Interviewer: The target is a DeoR family transcriptional regulator from Salmonella: MADYLTTTSIIHRATTRLLQHVDNLVARAARIDLFLYKSGRLSRLSGRQVTLLNITLAEPGKKYSTAGVAEALGVSDNTARNDLRTLARENLLTEISENDLKTVFKVSWDLN

The starting minibinder has 63 residues: QLFFWAKKASKEAIRRFIELSFKEFIEKELEELKNEGIDDEDIKQQIISITKIGAEALIKAVL

Predicted structure:
Amino acid sequence: MADYLTTTSIIHRATTRLLQHVDNLVARAARIDLFLYKSGRLSRLSGRQVTLLNITLAEPGKKYSTAGVAEALGVSDNTARNDLRTLARENLLTEISENDLKTVFKVSWDLN
Amino acid sequence: QLFFWAKKASKEAIRRFIELSFKEFIEKELEELKNEGIDDEDIKQQIISITKIGAEALIKAVL
């Protein structure tokens, strides 16, 4: 009985958190769309580039390499590089040279 | 809003985004169970199962 009640409580907690996770994901995506529309950027970005921005804003402190983005989006390294640089040109990401051989990107703003 | 975004994005990119987000959710939930000293395979599988159901429902609603 105690193990069953504990299991039920854990699954209920996970379900509640899952519903909150979905709500947060949808709300953030809607805010990103509205921001890009109001700032005149939406027409200059592909849907894949908006999707990439959504991924980066889920973890704003994380740094993104070209190879990591290529894997995440299922695209070539060249496509990932172009997408990242397009977002950096729009001032949505910051390009960072970590050394002569490694460049990464991170979010350069937030959705306040 | 999300439907407006979905019309502009490739279906593959949206699916990958949702899959990545829900994989991250599973990893966080399983890490929390580990930190709580819970090592019950049935509980882990139930969390994975409900999360996969939620992910597929969201993918279907967006695409």
């Amino acid at each position: 009985m105690a193990d069953y009640l504990t299991t039920t409580s854990i699954i209920h907690r996970a379900t509640t958190r899952l519903l909150q996770h979905v709500d947060n994901l949808v709300a953030r995506a809607a805010r990103i769309d509205l921001f890009l529309y109001k700032s005149g950027r939406l027409s200059r970005l592909s849907g894949r580039q908006v999707t990439l921005l959504n991924i980066t804003l889920a973890e704003p402190g994380k740094k993104y390499s070209t190879a990591g983005v290529a894997e995440a989006l299922g695209v070539s390294d060249n496509t990932a590089r172009n997408d990242l640089r397009t977002l950096a040109r729009e001032n949505l990401l910051t390009e960072i040279s970590e050394n002569d051989l490694k460049t990464v990107f991170k979010v350069s703003w937030d959705l306040n | 809003q999300l439907f407006f975004w979905a019309k502009k994005a490739s279906k593959e990119a949206i699916r990958r985004f949702i899959e990545l987000s829900f994989k991250e959710f599973i990893e966080k939930e399983l890490e929390e169970l580990k930190n709580e000293g819970i090592d019950d395979e049935d509980i882990k599988q139930q969390i994975i199962s409900i999360t996969k159901i939620g992910a597929e429902a969201l993918i279907k609603a967006v695409l």

Where do they meet?

Designer: Along a mostly helical target surface. The binder's first helix sets Trp5 against target Ala29, Val50 and Thr51. Its second lays Phe17, Phe22 and Phe25 across target Leu18, His21, Leu25 and Ile55, and its third covers target Ile10, Ile11 and Ala14. All structures and binding effects here are computed, not measured.

Interviewer: What does changing binder alanine 13 to aspartate do?

Designer: The modelled interface improves, making this design the reference, the base for further substitutions. Both side chains touch target Thr51 from helix 2, so that contact doesn't explain the gain. Elsewhere, binder Phe4 gains target Tyr37, and binder Lys8 settles against target Leu42 and Ser46.

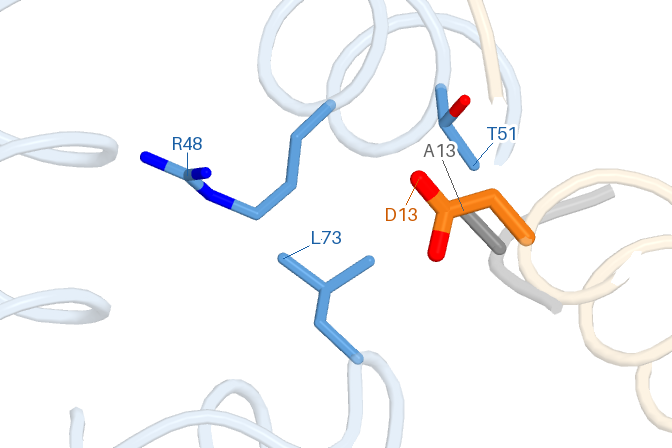
Alanine 13 (old, gray) to aspartate (new, orange), with target Arg48, Thr51 and Leu73 in blue. In every panel, a dashed line is a polar contact in that particular model; some don't hold up in repeat predictions, and the text doesn't count them.

Interviewer: And alanine 6 to leucine with glutamate 32 to glutamine?

Designer: This design is predicted to bind better, and both substitutions stay. Neither residue at position 6 keeps a target contact, while Gln32 gives up a salt bridge to target Arg17. Binder Leu2 now reaches target Ala29 and Ala30, but the cause of the gain is unclear.

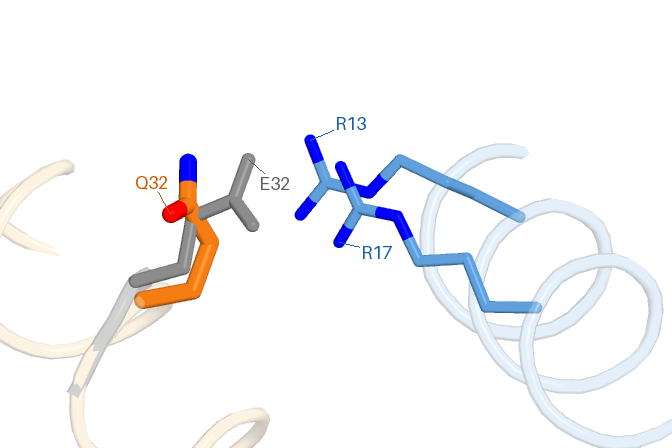
Glutamate 32 to glutamine, with target Arg13 and Arg17.

Interviewer: What about leucine 20 to tyrosine with glutamate 24 to arginine?

Designer: Superior by the score, this becomes the reference. In helix 2, Tyr20 keeps leucine's contact with target Ile55 and adds Ala72. Arg24 turns a like-charge pairing with target Glu59 into a salt bridge. Either could account for the gain.

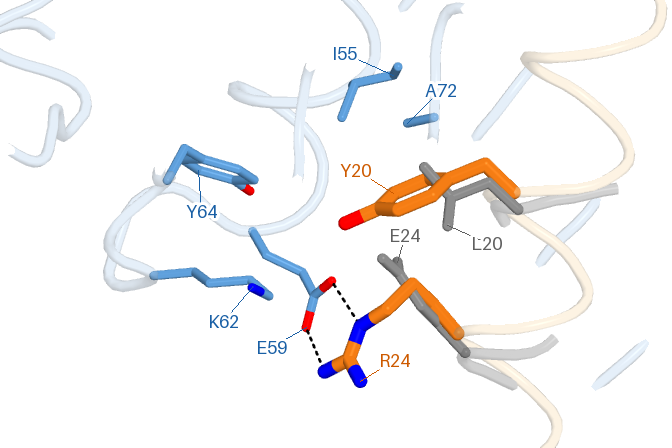
Leucine 20 to tyrosine and glutamate 24 to arginine, with target Ile55, Glu59 and Ala72.

Interviewer: Phenylalanine 4 to tyrosine, plus glutamate 36 to alanine?

Designer: The predicted effect is neutral, so the reference stands. Tyr4 still lies against target Tyr37 and Leu42. Ala36 loses the salt bridge to target Arg13, which may therefore be dispensable.

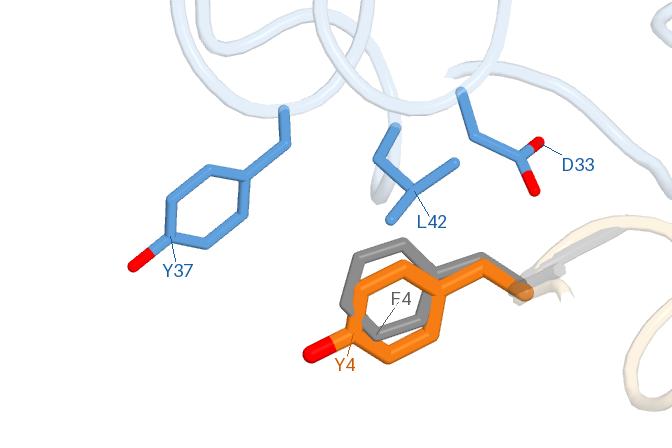
Phenylalanine 4 to tyrosine, with target Asp33, Tyr37 and Leu42.

Interviewer: How does aspartate 13 to asparagine fare?

Designer: It is about level by the score, and aspartate stays. In the reference, Asp13 rests against target Arg48; asparagine does too, adding a hydrogen bond to its backbone and touching target Thr51. A negative charge seems unnecessary here.

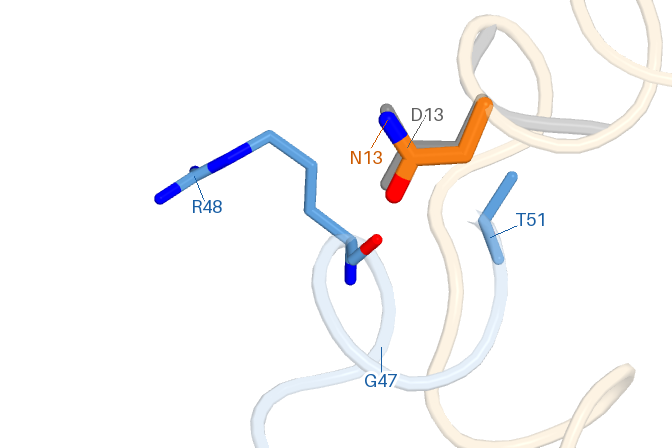
Aspartate 13 to asparagine, with target Gly47, Arg48 and Thr51.

Interviewer: Tyrosine 20 to glutamate, with glutamate 36 to glutamine?

Designer: The modelled interface deteriorates. Glu20 lets go of target Ile55 and Ala72, and Gln36 of target Arg13. Since losing that salt bridge is tolerated in the alanine design, the likelier cause is replacing a ring with a charge beside nonpolar residues.

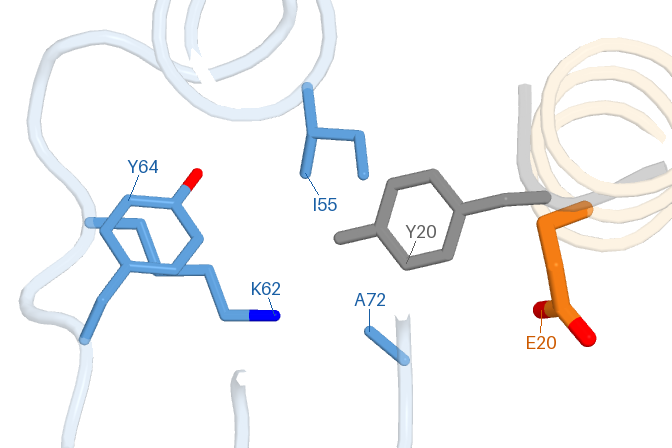
Tyrosine 20 to glutamate, with target Ile55 and Ala72.

Interviewer: What of arginine 16 to asparagine and glutamate 36 to aspartate?

Designer: Predicted binding hardly changes, and neither is kept. Arg16 lies along target Leu73 and Gly74, whereas asparagine hydrogen-bonds to the Leu73 backbone. The shorter Asp36 loses target Arg13, again without apparent cost.

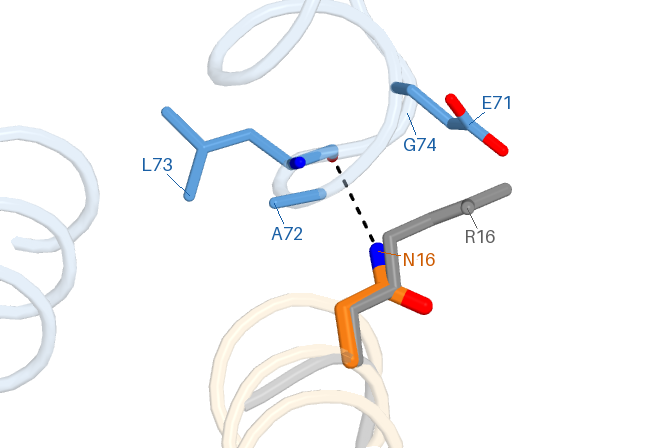
Arginine 16 to asparagine, with target Leu73 and Gly74.

Interviewer: And glutamine 46 to methionine, in helix 3?

Designer: It is computed to be strongly unfavorable. Methionine keeps glutamine's contact with target Ile11 and adds Thr7, while binder Ile43 loses Thr7 and binder Phe17 loses target Thr51. The binder may sit differently, but these shifts don't explain so large a drop.

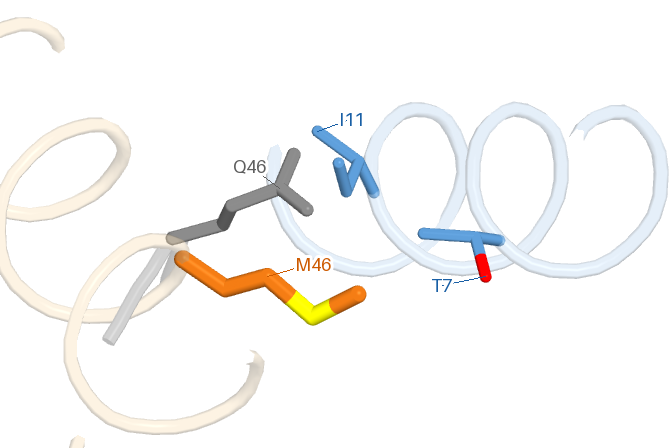
Glutamine 46 to methionine, with target Thr7 and Ile11.

Interviewer: Leucine 2 to asparagine, together with phenylalanine 4 to tyrosine?

Designer: The computed result is essentially a tie, leaving the reference in place. Near the chain's start, Asn2 drops leucine's contact with target Ala30. Tyr4 preserves the contacts with target Asp33, Tyr37 and Leu42, suggesting either ring fits.

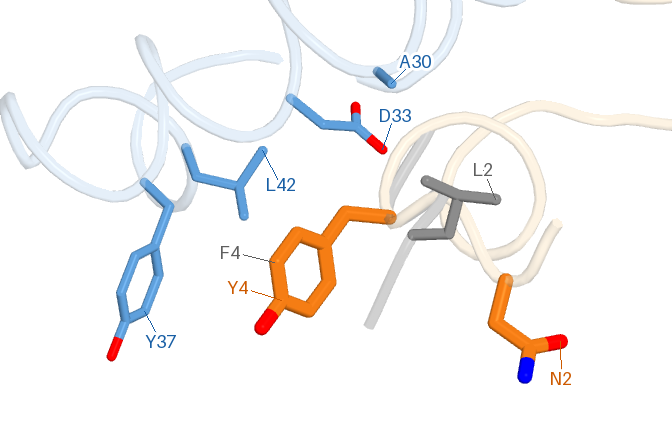
Phenylalanine 4 to tyrosine and leucine 2 to asparagine, with target Ala30, Asp33, Tyr37 and Leu42.

Interviewer: What happens with aspartate 13 to alanine and arginine 24 to glutamate?

Designer: The design is predicted to bind worse. Ala13 loses target Arg48, and Glu24 again faces the like charge of target Glu59, despite bridging to target Lys62. Both reversions may contribute.

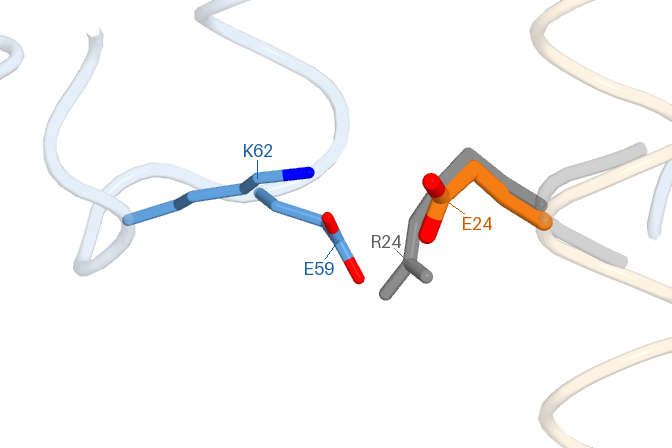
Arginine 24 to glutamate, with target Glu59 and Lys62.

Interviewer: Tyrosine 20 to serine, with glutamate 29 to isoleucine?

Designer: The predicted effect is negative. Little Ser20 no longer reaches target Ile55 or Ala72. Ile29 trades a salt bridge to target Arg17 for nonpolar contact with Arg17 and Ala14. Both designs lacking Tyr20 since its introduction also loosen binder Asp13, Arg16 and Phe17, hinting that the ring steadies helix 2.

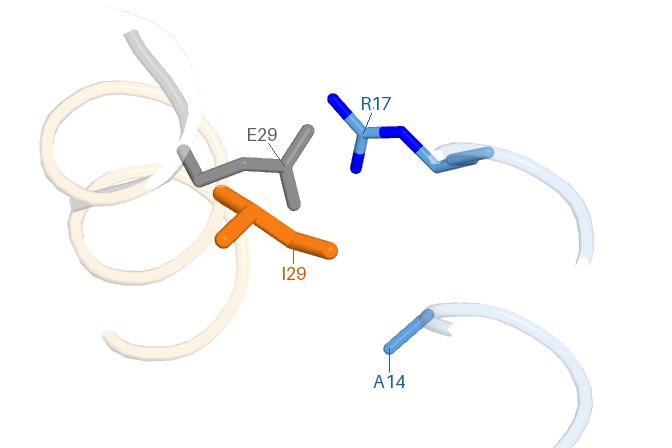
Glutamate 29 to isoleucine, with target Ala14 and Arg17.

Interviewer: How about phenylalanine 17 to methionine and phenylalanine 25 to glycine?

Designer: The modelled interface deteriorates sharply. Met17 retains the ring's target partners, Leu25, Thr51, Asn54 and Ile55, whereas Gly25 abandons target Arg17, Leu18 and His21. Glycine also tends to destabilize helices, making it the stronger suspect, though its effect isn't isolated.

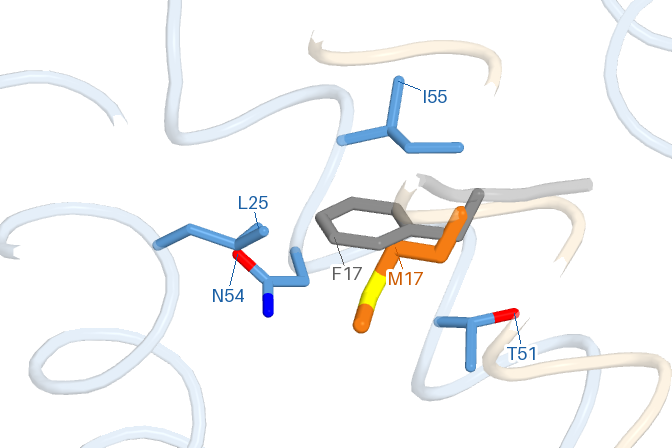
Phenylalanine 17 to methionine, with target Leu25, Thr51, Asn54 and Ile55.

Interviewer: Arginine 24 to leucine, plus glutamine 46 to threonine?

Designer: That design is inferior by the score. Leu24 touches target Glu59 but cannot form the salt bridge. Thr46 adds target Ile10 to Ile11, while binder Ser21 and Phe22 lose interactions with target His21. Either substitution could be responsible.

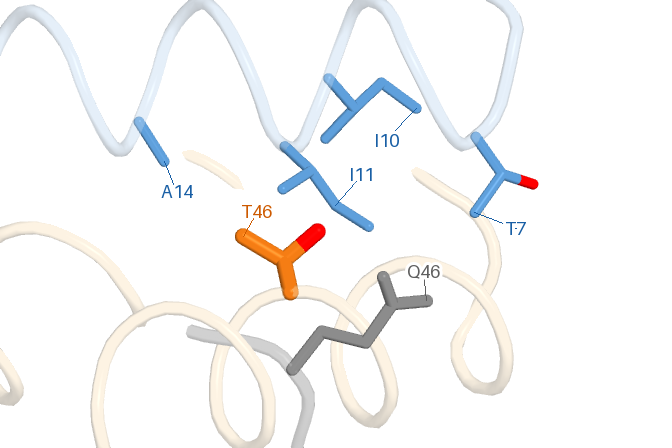
Glutamine 46 to threonine, with target Ile10 and Ile11.

Interviewer: And arginine 16 to lysine?

Designer: Predicted binding is much the same, so arginine remains. Lysine keeps target Leu73 and loses Gly74. Together with the asparagine design, this suggests a permissive position.

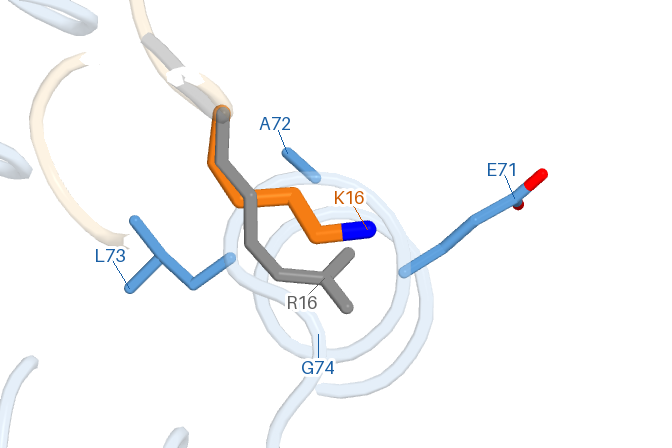
Arginine 16 to lysine, with target Leu73 and Gly74.

Interviewer: Phenylalanine 4 to tyrosine, with glutamine 32 to methionine?

Designer: The pair is computed to be neutral and isn't adopted. Tyr4 keeps the same neighbors but lacks the backbone hydrogen bond to target Asp33. Met32 leans on target Arg17, which glutamine only grazes, without evident benefit.

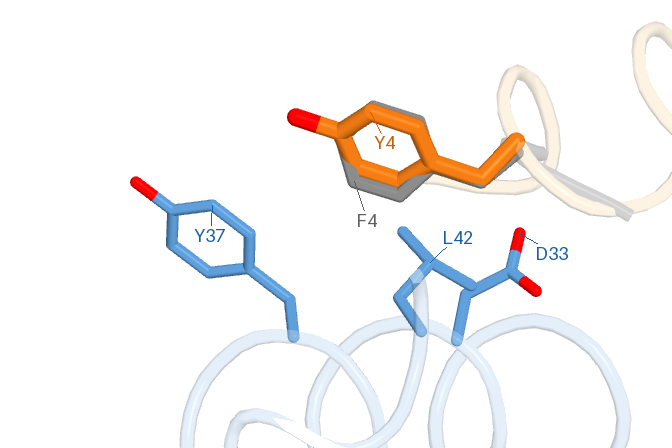
Phenylalanine 4 to tyrosine, with target Asp33, Tyr37 and Leu42.

Interviewer: What about phenylalanine 17 to arginine and the binder's threonine 51 to lysine?

Designer: This design is predicted to bind far worse. Arg17 keeps target Thr51 and Asn54 but loses Leu25 and Ile55, and binder Trp5 loses target Ala29 and Val50. Binder position 51 only skims the target before and after, so a charge in Phe17's hydrophobic site is the more plausible cause.

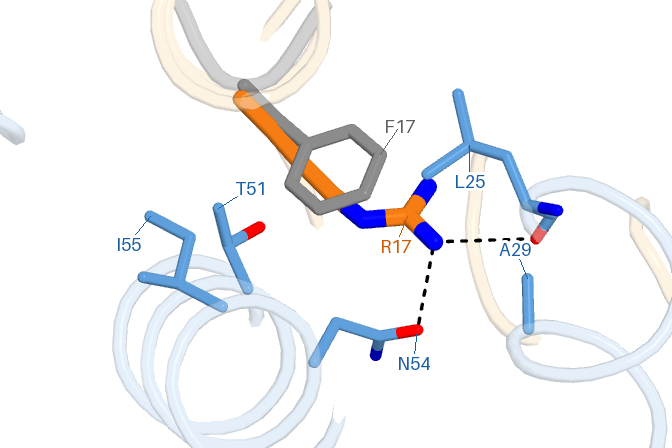
Phenylalanine 17 to arginine, with target Leu25, Thr51, Asn54 and Ile55.

Interviewer: Which design comes out best?

Designer: The one carrying Leu6, Asp13, Tyr20, Arg24 and Gln32. It is predicted to bind far better than the start, with a confidently modelled interface: QLFFWLKKASKEDIRRFIEYSFKRFIEKELEQLKNEGIDDEDIKQQIISITKIGAEALIKAVL

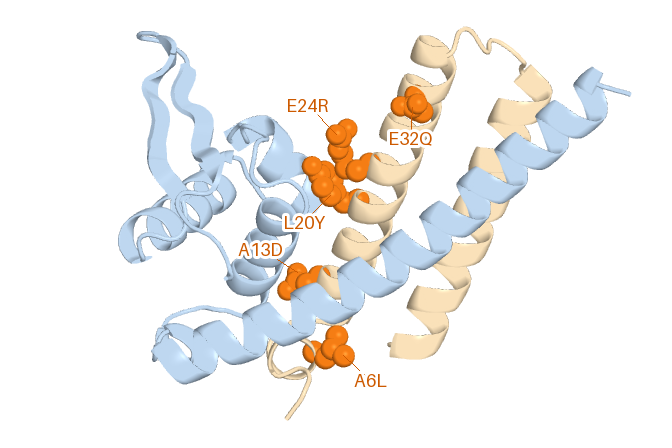
The final complex, target pale blue and binder pale orange, with substituted side chains as orange spheres.

Interviewer: So what does this target want from a binder?

Designer: The predictions favor large hydrophobic side chains along helix 2: Phe17 against target Leu25 and Ile55, Tyr20 against target Ile55 and Ala72, and Phe25 against target Leu18 and His21. Around them, they favor a positive residue at 24 facing target Glu59, aspartate or asparagine at 13, and glutamine at 46. Much of this is inferred from paired substitutions. Binder Trp5, Phe22 and the helix 3 isoleucines also line the interface, but are never varied.

Binder positions 2, 16 and 36 appear forgiving, and 4 accepts either ring tried. The predictions argue against charge at 17, small or acidic residues at 20, acid at 24, glycine at 25 and methionine at 46.